# Reshaping a nanobody against PurS

The starting design is a nanobody set against PurS, a subunit of phosphoribosylformylglycinamidine synthase from Cyanobacteriota. Its CDR2 loop rests on a helix, while CDR1 and CDR3 reach the neighbouring strands and a loop. Every structure and binding outcome here is computed, and none is measured.

Target sequence: MKFKAQVYVTLRPSVLDPAGTAVQSAMKQMDYHVESVRIGKYVEVVLEAENEDQAKEQLDQVCDRLLANPVIENYCFELTNLALVEAI

Starting nanobody: EVQLVESGGGQVETGGSLRLSCQASGSTFYSYLMAWFRQRPGKEREFVATIRGYGSRITYGSSVKGRFTISRDNAKSTVYLQMNSLKPEDTAVYYCYAEWGYGESWGQGTQVTVSS

In silico complex, binder last:
């Protein structure tokens, strides 16, 4: 089966985000009422797996070993079964 | 917001064992970094163990390594802490912790008391 994964990689809560802070400051200068800004990465992956559980296991390994730095980043992902959506 | 509910605390003799459980809300539990922390009487909260995803990363605090085992059951949205060879200095309130994206949550804690 084909799956599309939408992967979100973000800095862990305890890690400073200077880019996010810079955006927050710019938004405040533009008179937006913003409490915080955090910047992350978005990765789209199309992969084949036998089922959804196997797809999740493969994605967890790829995120942990390649897409994210587990010391400073967290990740999550959403899966779509492309066989059920008719090949996007 | 993820809600975390700990259970399994209690009193046990030195050398005994306990298993803590923490059930999490949320549909993406498998992607949470899950951890246990503890707060001993008069001390700051300290790290005990972490586990990611399907067990791809497991880390222990030096004082519990070899005695405690963290695990998770993603189908039940539950993380466990198996505590073996318990010592009086393991007496503490144990807190479940979760991180996801930029968010984090703490449980309310469960008391573990190890008697001499």
């Amino acid at each position: 089966m084909k799956f599309k994964a939408q992967v979100y990689v973000t800095l862990r809560p305890s890690v400073l985000d200077p880019a996010g802070t810079a955006v927050q400051s710019a938004m405040k200068q533009m008179d937006y009422h913003v409490e915080s800004v955090r910047i992350g990465k978005y990765v789209e992956v199309v992969l084949e797996a036998e089922n959804e559980d196997q797809a999740k296991e493969q994605l967890d390994q790829v995120c942990d070993r390649l897409l994210a730095n587990p010391v400073i980043e967290n990740y999550c992902f959403e899966l779509t079964n492309l066989a059920l959506v008719e090949a996007i | 917001e993820v809600q975390l509910v700990e259970s399994g605390g209690g009193q046990v003799e030195t050398g005994g064992s306990l298993r803590l459980s923490c059930q999490a809300s949320g549909s993406t539990f498998y992607s949470y970094l899950m951890a246990w922390f503890r707060q001993r009487p008069g001390k700051e909260r300290e790290f005990v163990a972490t586990i990611r995803g399907y067990g791809s990363r497991i880390t222990y605090g030096s004082s519990v390594k070899g005695r405690f085992t963290i695990s998770r059951d993603n189908a039940k949205s539950t993380v466990y802490l198996q505590m073996n060879s318990l010592k009086p200095e393991d007496t503490a309130v144990y807190y479940c912790y979760a991180e996801w994206g930029y968010g984090e949550s703490w449980g309310q804690g469960t008391q573990v008391t190890v008697s001499s």

Numbering runs sequentially along each chain, without an antibody scheme. The binder's Y54, S56 and R57 meet the target's helix around D60 and D64. Binder Y30 and S31 lie against target F77 and C76 in a strand, and binder E99 forms a salt bridge with the target's loop residue R12.

Each round makes several substitutions in the incumbent, the best design so far. Substituted residues are always the binder's.

## Round 1

The first variant is Y30->H/L33->E/G103->Y. Y30 packs against target K56 and F77, while L33 and G103 only graze target N74 and P13, respectively.

Predicted binding is essentially unchanged, so the incumbent stays. E33 gains a salt bridge to target R12, but H30 has no lasting contact, and binder R52 trades its hydrogen bonds for a salt bridge to target D64. Gains and losses may cancel.

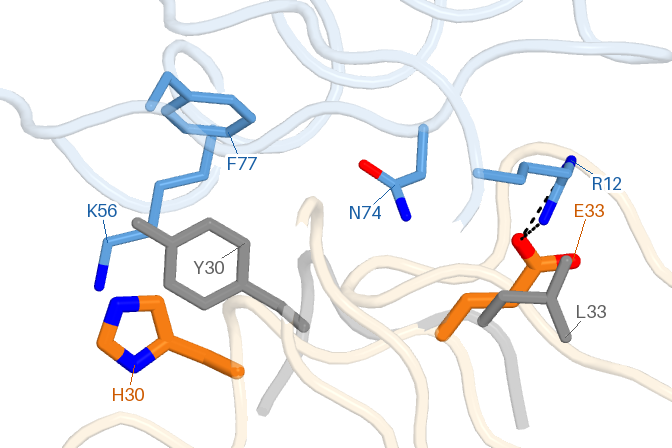
Y30->H/L33->E near target R12, K56, N74 and F77, with old side chains gray, new ones orange and target residues blue. In every panel, a dashed line is a polar contact in that particular model; the description keeps to bonds found in a majority of the models.

## Round 2

Next comes R52->P/S56->L/G101->S. R52 hydrogen-bonds to target P70, E73 and N74, S56 to target D60, and the G101 backbone to target T10.

The variant is predicted to bind far worse, with no reliable placement on the target. Proline and leucine lack hydrogen-bonding side chains, which may poorly suit this polar patch.

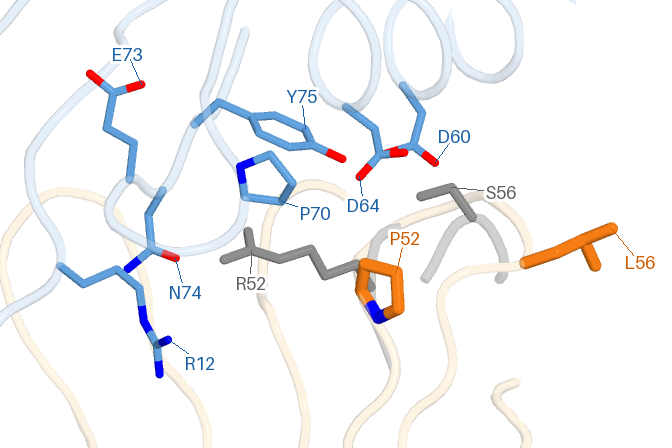
R52->P/S56->L overlaid on the earlier pose, near target D60, P70, E73 and N74.

## Round 3

In R52->T/G53->L/G101->Y, R52 makes its hydrogen bonds close to the like-charged target R12. G53 skims target D60, and G101 bonds to target T10.

The combination is predicted to improve binding and becomes the incumbent. T52 and the backbones of L53 and binder G55 now hydrogen-bond to target D60. L53 also packs on target Y75 and C76, and Y101 on T10, although CDR1 loses some strand contacts. A better grip on the acid, added packing and less charge repulsion could all contribute.

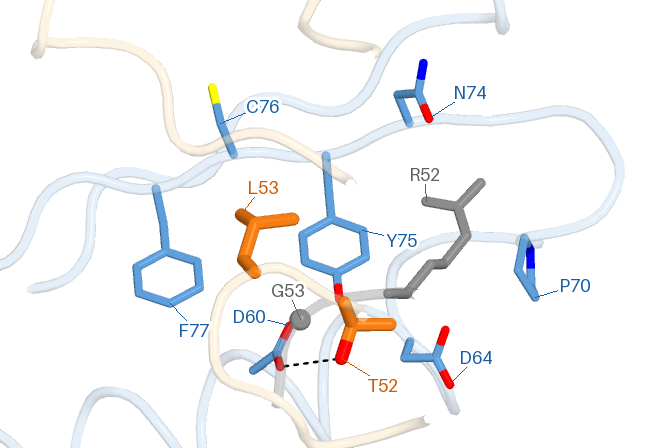
R52->T/G53->L near target D60, Y75 and C76.

## Round 4

L33->E/G103->Y returns, this time without the histidine. L33 has no persistent contact, and G103 brushes target P13.

Predicted binding is stronger, and both substitutions carry forward. E33 forms a salt bridge with target R12, while Y103 remains peripheral, making the charge pair the likelier cause. Round 1 differs at position 30 and in its background, so either could explain the contrast.

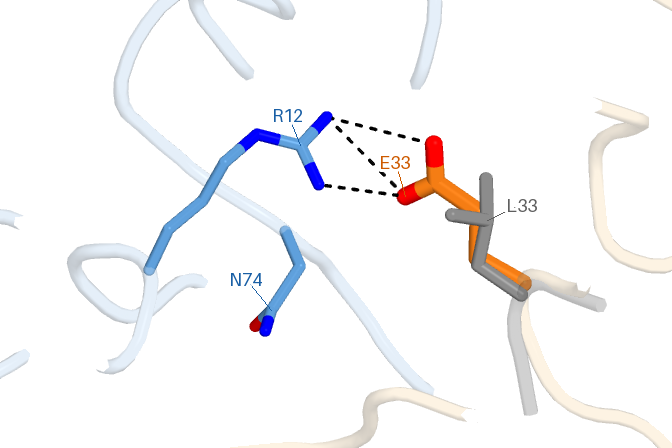
L33->E beside target R12 and N74.

## Round 5

This round tries L53->M/G55->N/Y103->R. The L53 and G55 backbones bond to target D60, L53 packs on target Y75 and F77, and Y103 sits at the edge of target P13.

Predicted binding is much weaker, and the complex has no dependable arrangement. Glycine permits backbone angles that most residues resist, so replacing it may distort the turn around D60.

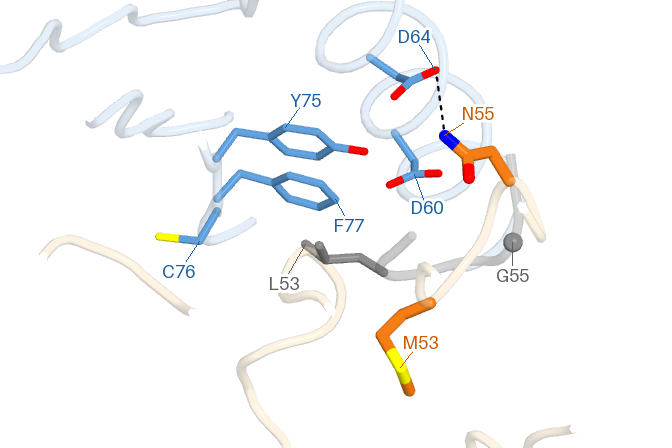
L53->M/G55->N near target D60, Y75 and F77.

## Round 6

The substitutions are F29->Y/L53->K/Y54->R. F29 makes no regular contact, L53 lies on the target's strand, and Y54 packs against target K56, D60 and F77.

Together they are predicted to diminish binding sharply, leaving the nanobody's position uncertain. The new positive charges may be unwelcome near target K56 and the aromatic side chains.

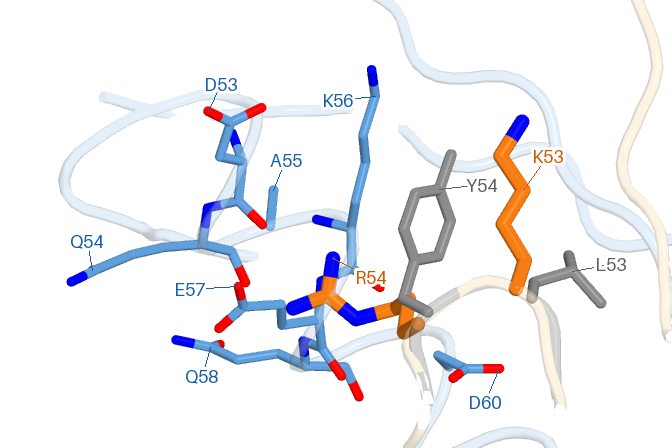
L53->K/Y54->R overlaid on the earlier pose, near target K56, E57 and D60.

## Round 7

Now consider E33->Y/S56->G/Y101->G. E33 pairs with target R12, S56 bonds to target D60 and packs on Q61, and Y101 covers target Y8 and C76.

This design is predicted to bind worse. Y33 finds no stable partner, and the glycines keep only backbone bonds, to target D60 and N74. The lost salt bridge, hydroxyl and ring packing are all plausible costs.

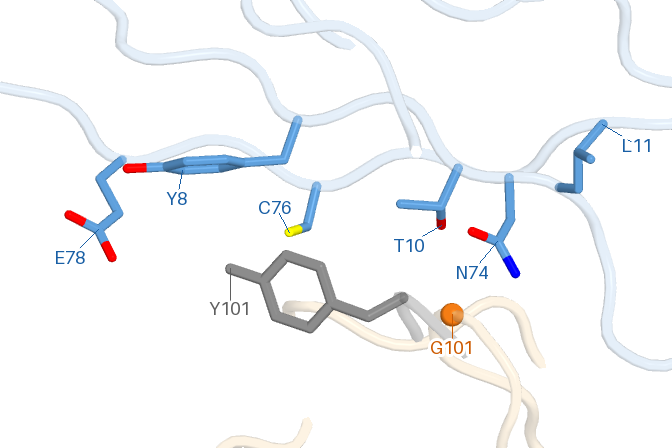
Y101->G near target Y8, T10, N74 and C76.

## Round 8

F29->Y/T52->G/L53->I alters the non-contacting F29, the T52 that bonds to target D60, and the L53 that packs on target Y75 and F77.

Predicted binding is far weaker, with no convincing docked structure. Glycine removes the hydroxyl, and isoleucine branches closer to the backbone than leucine, so either could unsettle CDR2.

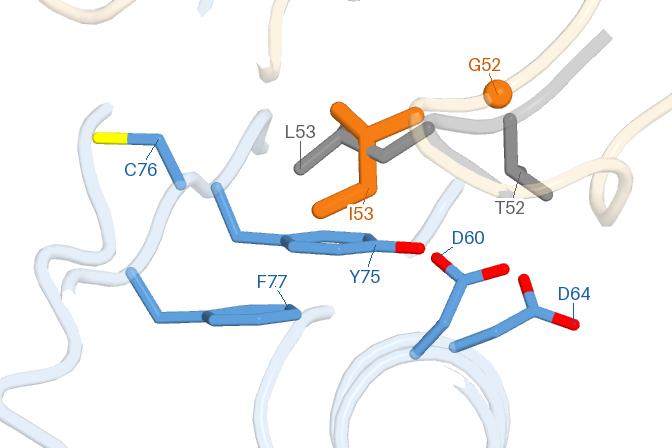
T52->G/L53->I near target D60, Y75 and F77.

## Round 9

With E33->N/Y54->F/S56->G, the residues replaced are the partner of target R12, the ring on target K56 and F77, and a hydroxyl bonded to target D60.

The set is predicted to impair binding severely. F54 keeps the tyrosine's contacts, but N33 loses the salt bridge and G56 retains only its backbone bond. Those losses echo round 7, though the contacts do not explain the steeper drop.

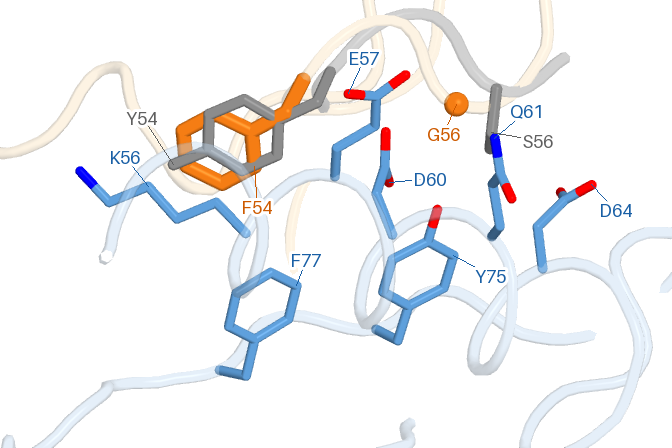
Y54->F/S56->G near target K56, D60, Q61 and F77.

## Round 10

Next is S31->R/W100->V/Y102->F. S31 now has no consistent contact, W100 grazes target N74 and C76, and Y102 packs on target R38.

These changes are predicted to boost binding, giving a new incumbent. R31 forms a salt bridge with target E78, both R31 and V100 pack on target C76, and F102 stays on R38. Charge pairing and a snugger fit on the strand probably help, though neither is tested alone.

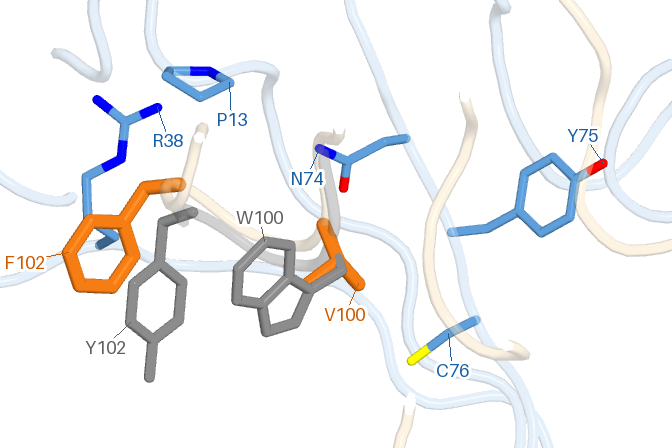
W100->V/Y102->F near target R38, N74 and C76.

## Round 11

In T52->I/R57->G/F102->L, T52 bonds to target D60, R57 forms a salt bridge with target D64, and F102 rests on target R38.

Predicted binding is much weaker, and no trustworthy complex emerges. Neither isoleucine nor glycine can supply those polar side-chain contacts, which may loosen the hold on the helix.

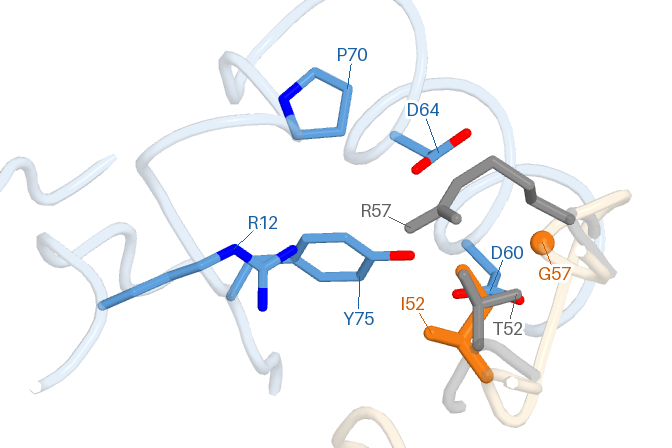
T52->I/R57->G overlaid on the earlier pose, near target D60 and D64.

## Round 12

T52->V/L53->R/Y54->H replaces consecutive residues that all bond to target D60. L53 also covers target Y75 and C76, and Y54 covers K56 and F77.

The result is predicted to bind far worse, in an unresolved orientation. Valine mimics threonine's shape without its hydroxyl, but the altered packing next door could matter just as much.

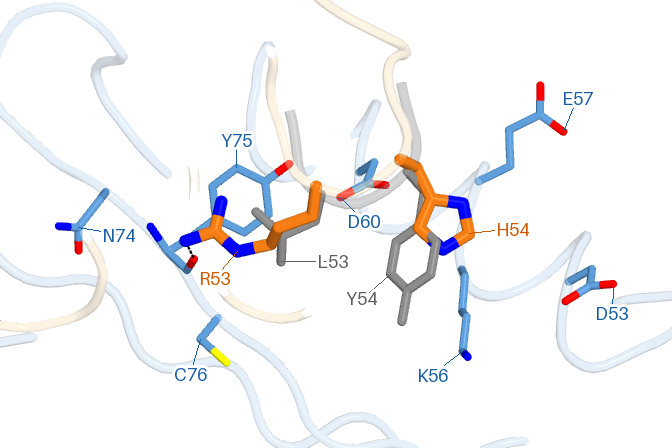
L53->R/Y54->H near target K56, D60, Y75 and C76.

## Round 13

CDR3 receives E99->D/F102->Y/Y103->F. E99 engages target R12, P13 and N74, F102 packs on target R38, and Y103 skims target P13.

Conservative as they look, the substitutions are predicted to impair binding greatly. D99 keeps the salt bridge but loses the bond to N74, perhaps because it is shorter. Y102 leaves R38, although tyrosine packed there before round 10. Binder Y30 and V100 also lose contact with target E78 and C76, suggesting a wider shift.

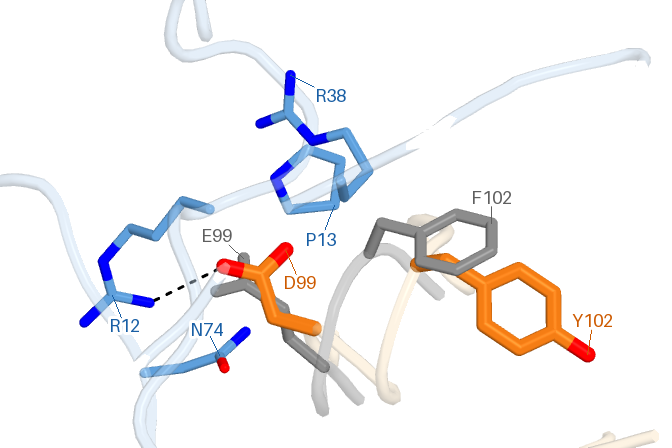
E99->D/F102->Y near target R12, P13, R38 and N74.

## Round 14

Here the variant is L53->T/G55->T/Y101->R. L53 and G55 offer backbone bonds to target D60, and Y101 packs on target Y8 and C76.

Predicted binding is far weaker. R101 preserves the tyrosine's contacts, but both threonines only graze D60, and the packing at position 53 disappears. The damage therefore seems to lie in CDR2.

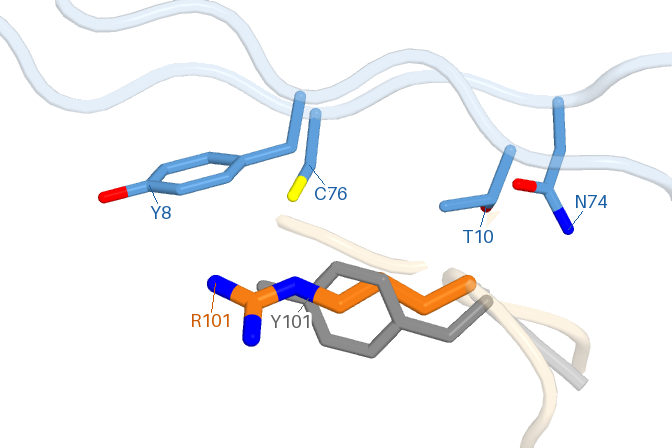
Y101->R near target Y8, T10, N74 and C76.

## Round 15

R31->S/L53->W/V100->W changes residues that all pack on target C76. R31 also pairs with target E78, and L53 bonds to target D60.

This is predicted to diminish binding greatly. S31 loses the salt bridge, and both tryptophans make only glancing contact. Earlier incumbents carried S31 and W100, so the bulk at position 53 may add to the cost of reverting them.

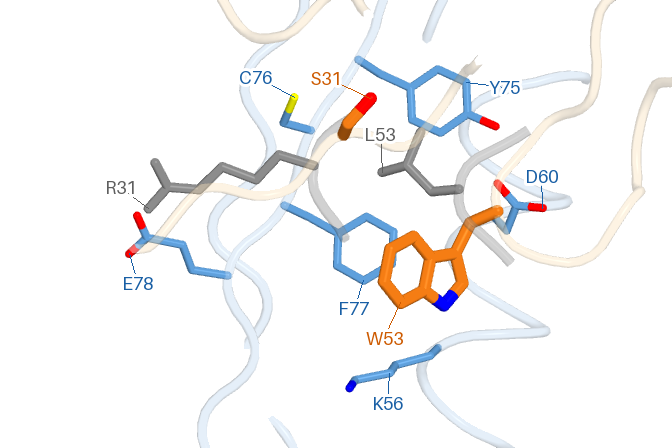
R31->S/L53->W near target D60, C76 and E78.

## Round 16

In L53->S/Y54->F/V100->Y, L53 and V100 lie on target C76, while Y54 rests on target K56 and F77.

The nanobody is predicted to bind much worse and has no well-defined position. F54 keeps its contacts in round 9, so suspicion falls more on the small serine or the bulky Y100.

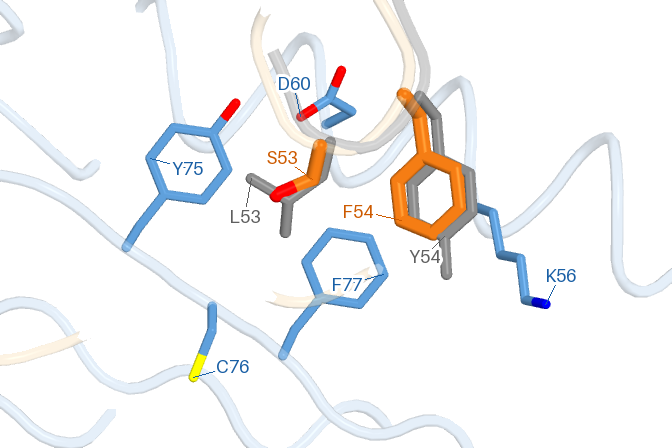
L53->S/Y54->F near target K56, D60, Y75 and C76.

## Round 17

L53->F/R57->H/E99->D replaces the leucine on target Y75 and C76, along with the salt-bridge partners of target D64 and R12.

Predicted binding is drastically weaker, with the docking left in doubt. Histidine is shorter than arginine and mostly neutral, and aspartate has less reach than glutamate, so both ends of the interface may suffer.

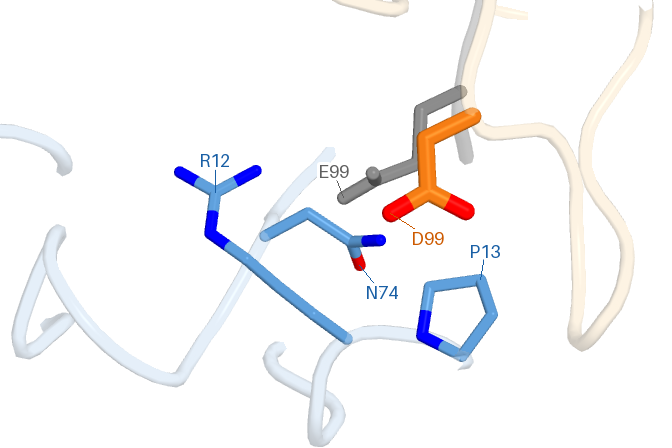
E99->D overlaid on the earlier pose, near target R12, P13 and N74.

## Round 18

This round makes T52->R/L53->K/E99->Q. T52 and L53 bond to target D60, and E99 pairs with target R12.

The changes are predicted to impair binding heavily, and no credible binding mode appears. Arginine is accommodated at position 52 in the starting design, but adding it with lysine while neutralizing E99 may put too much positive charge near R12.

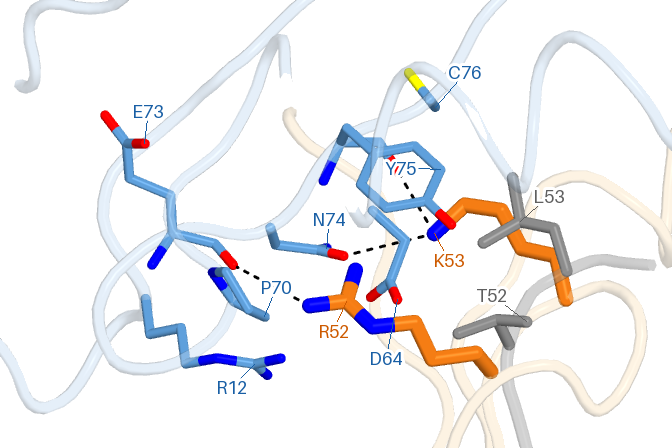
T52->R/L53->K near target R12, N74, Y75 and C76.

## What PurS wants from a binder

The best design comes from round 10 and retains the substitutions of rounds 3 and 4. It is predicted to bind far better than the start, with a confidently modelled interface.

Final nanobody: EVQLVESGGGQVETGGSLRLSCQASGSTFYRYEMAWFRQRPGKEREFVATITLYGSRITYGSSVKGRFTISRDNAKSTVYLQMNSLKPEDTAVYYCYAEVYFYESWGQGTQVTVSS

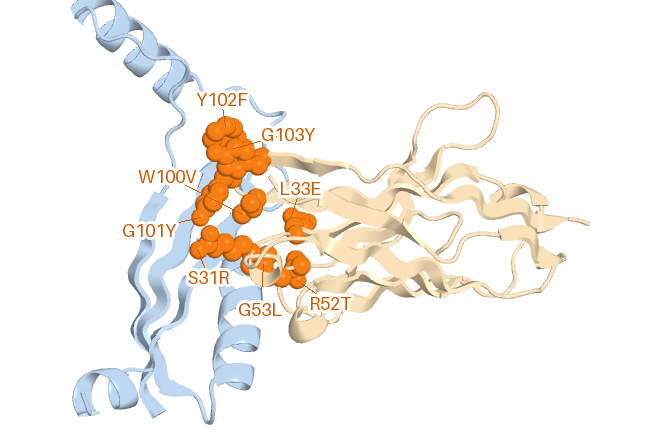
The final complex, with the target pale blue, the binder pale orange and side chains that differ from the start as orange spheres.

The predictions favor a CDR2 that surrounds target D60 with hydrogen bonds, using hydroxyls at binder T52 and S56 and the backbone from L53 through S56, with glycine at 55. They also favor complementary charges: binder R31 for target E78, R57 for D64, and E33 and E99 for R12.

Nonpolar packing completes the modelled interface. Binder L53 and V100 suit the strand around target C76, and rings at binder positions 54, 101 and 102 cover target F77, Y8 and R38, respectively.

The predictions argue against removing those charges or hydroxyls, shortening E99, or replacing L53 or G55. Every variant that replaces L53 is predicted to bind far worse, but each carries other substitutions too, so these preferences remain inferences from combinations.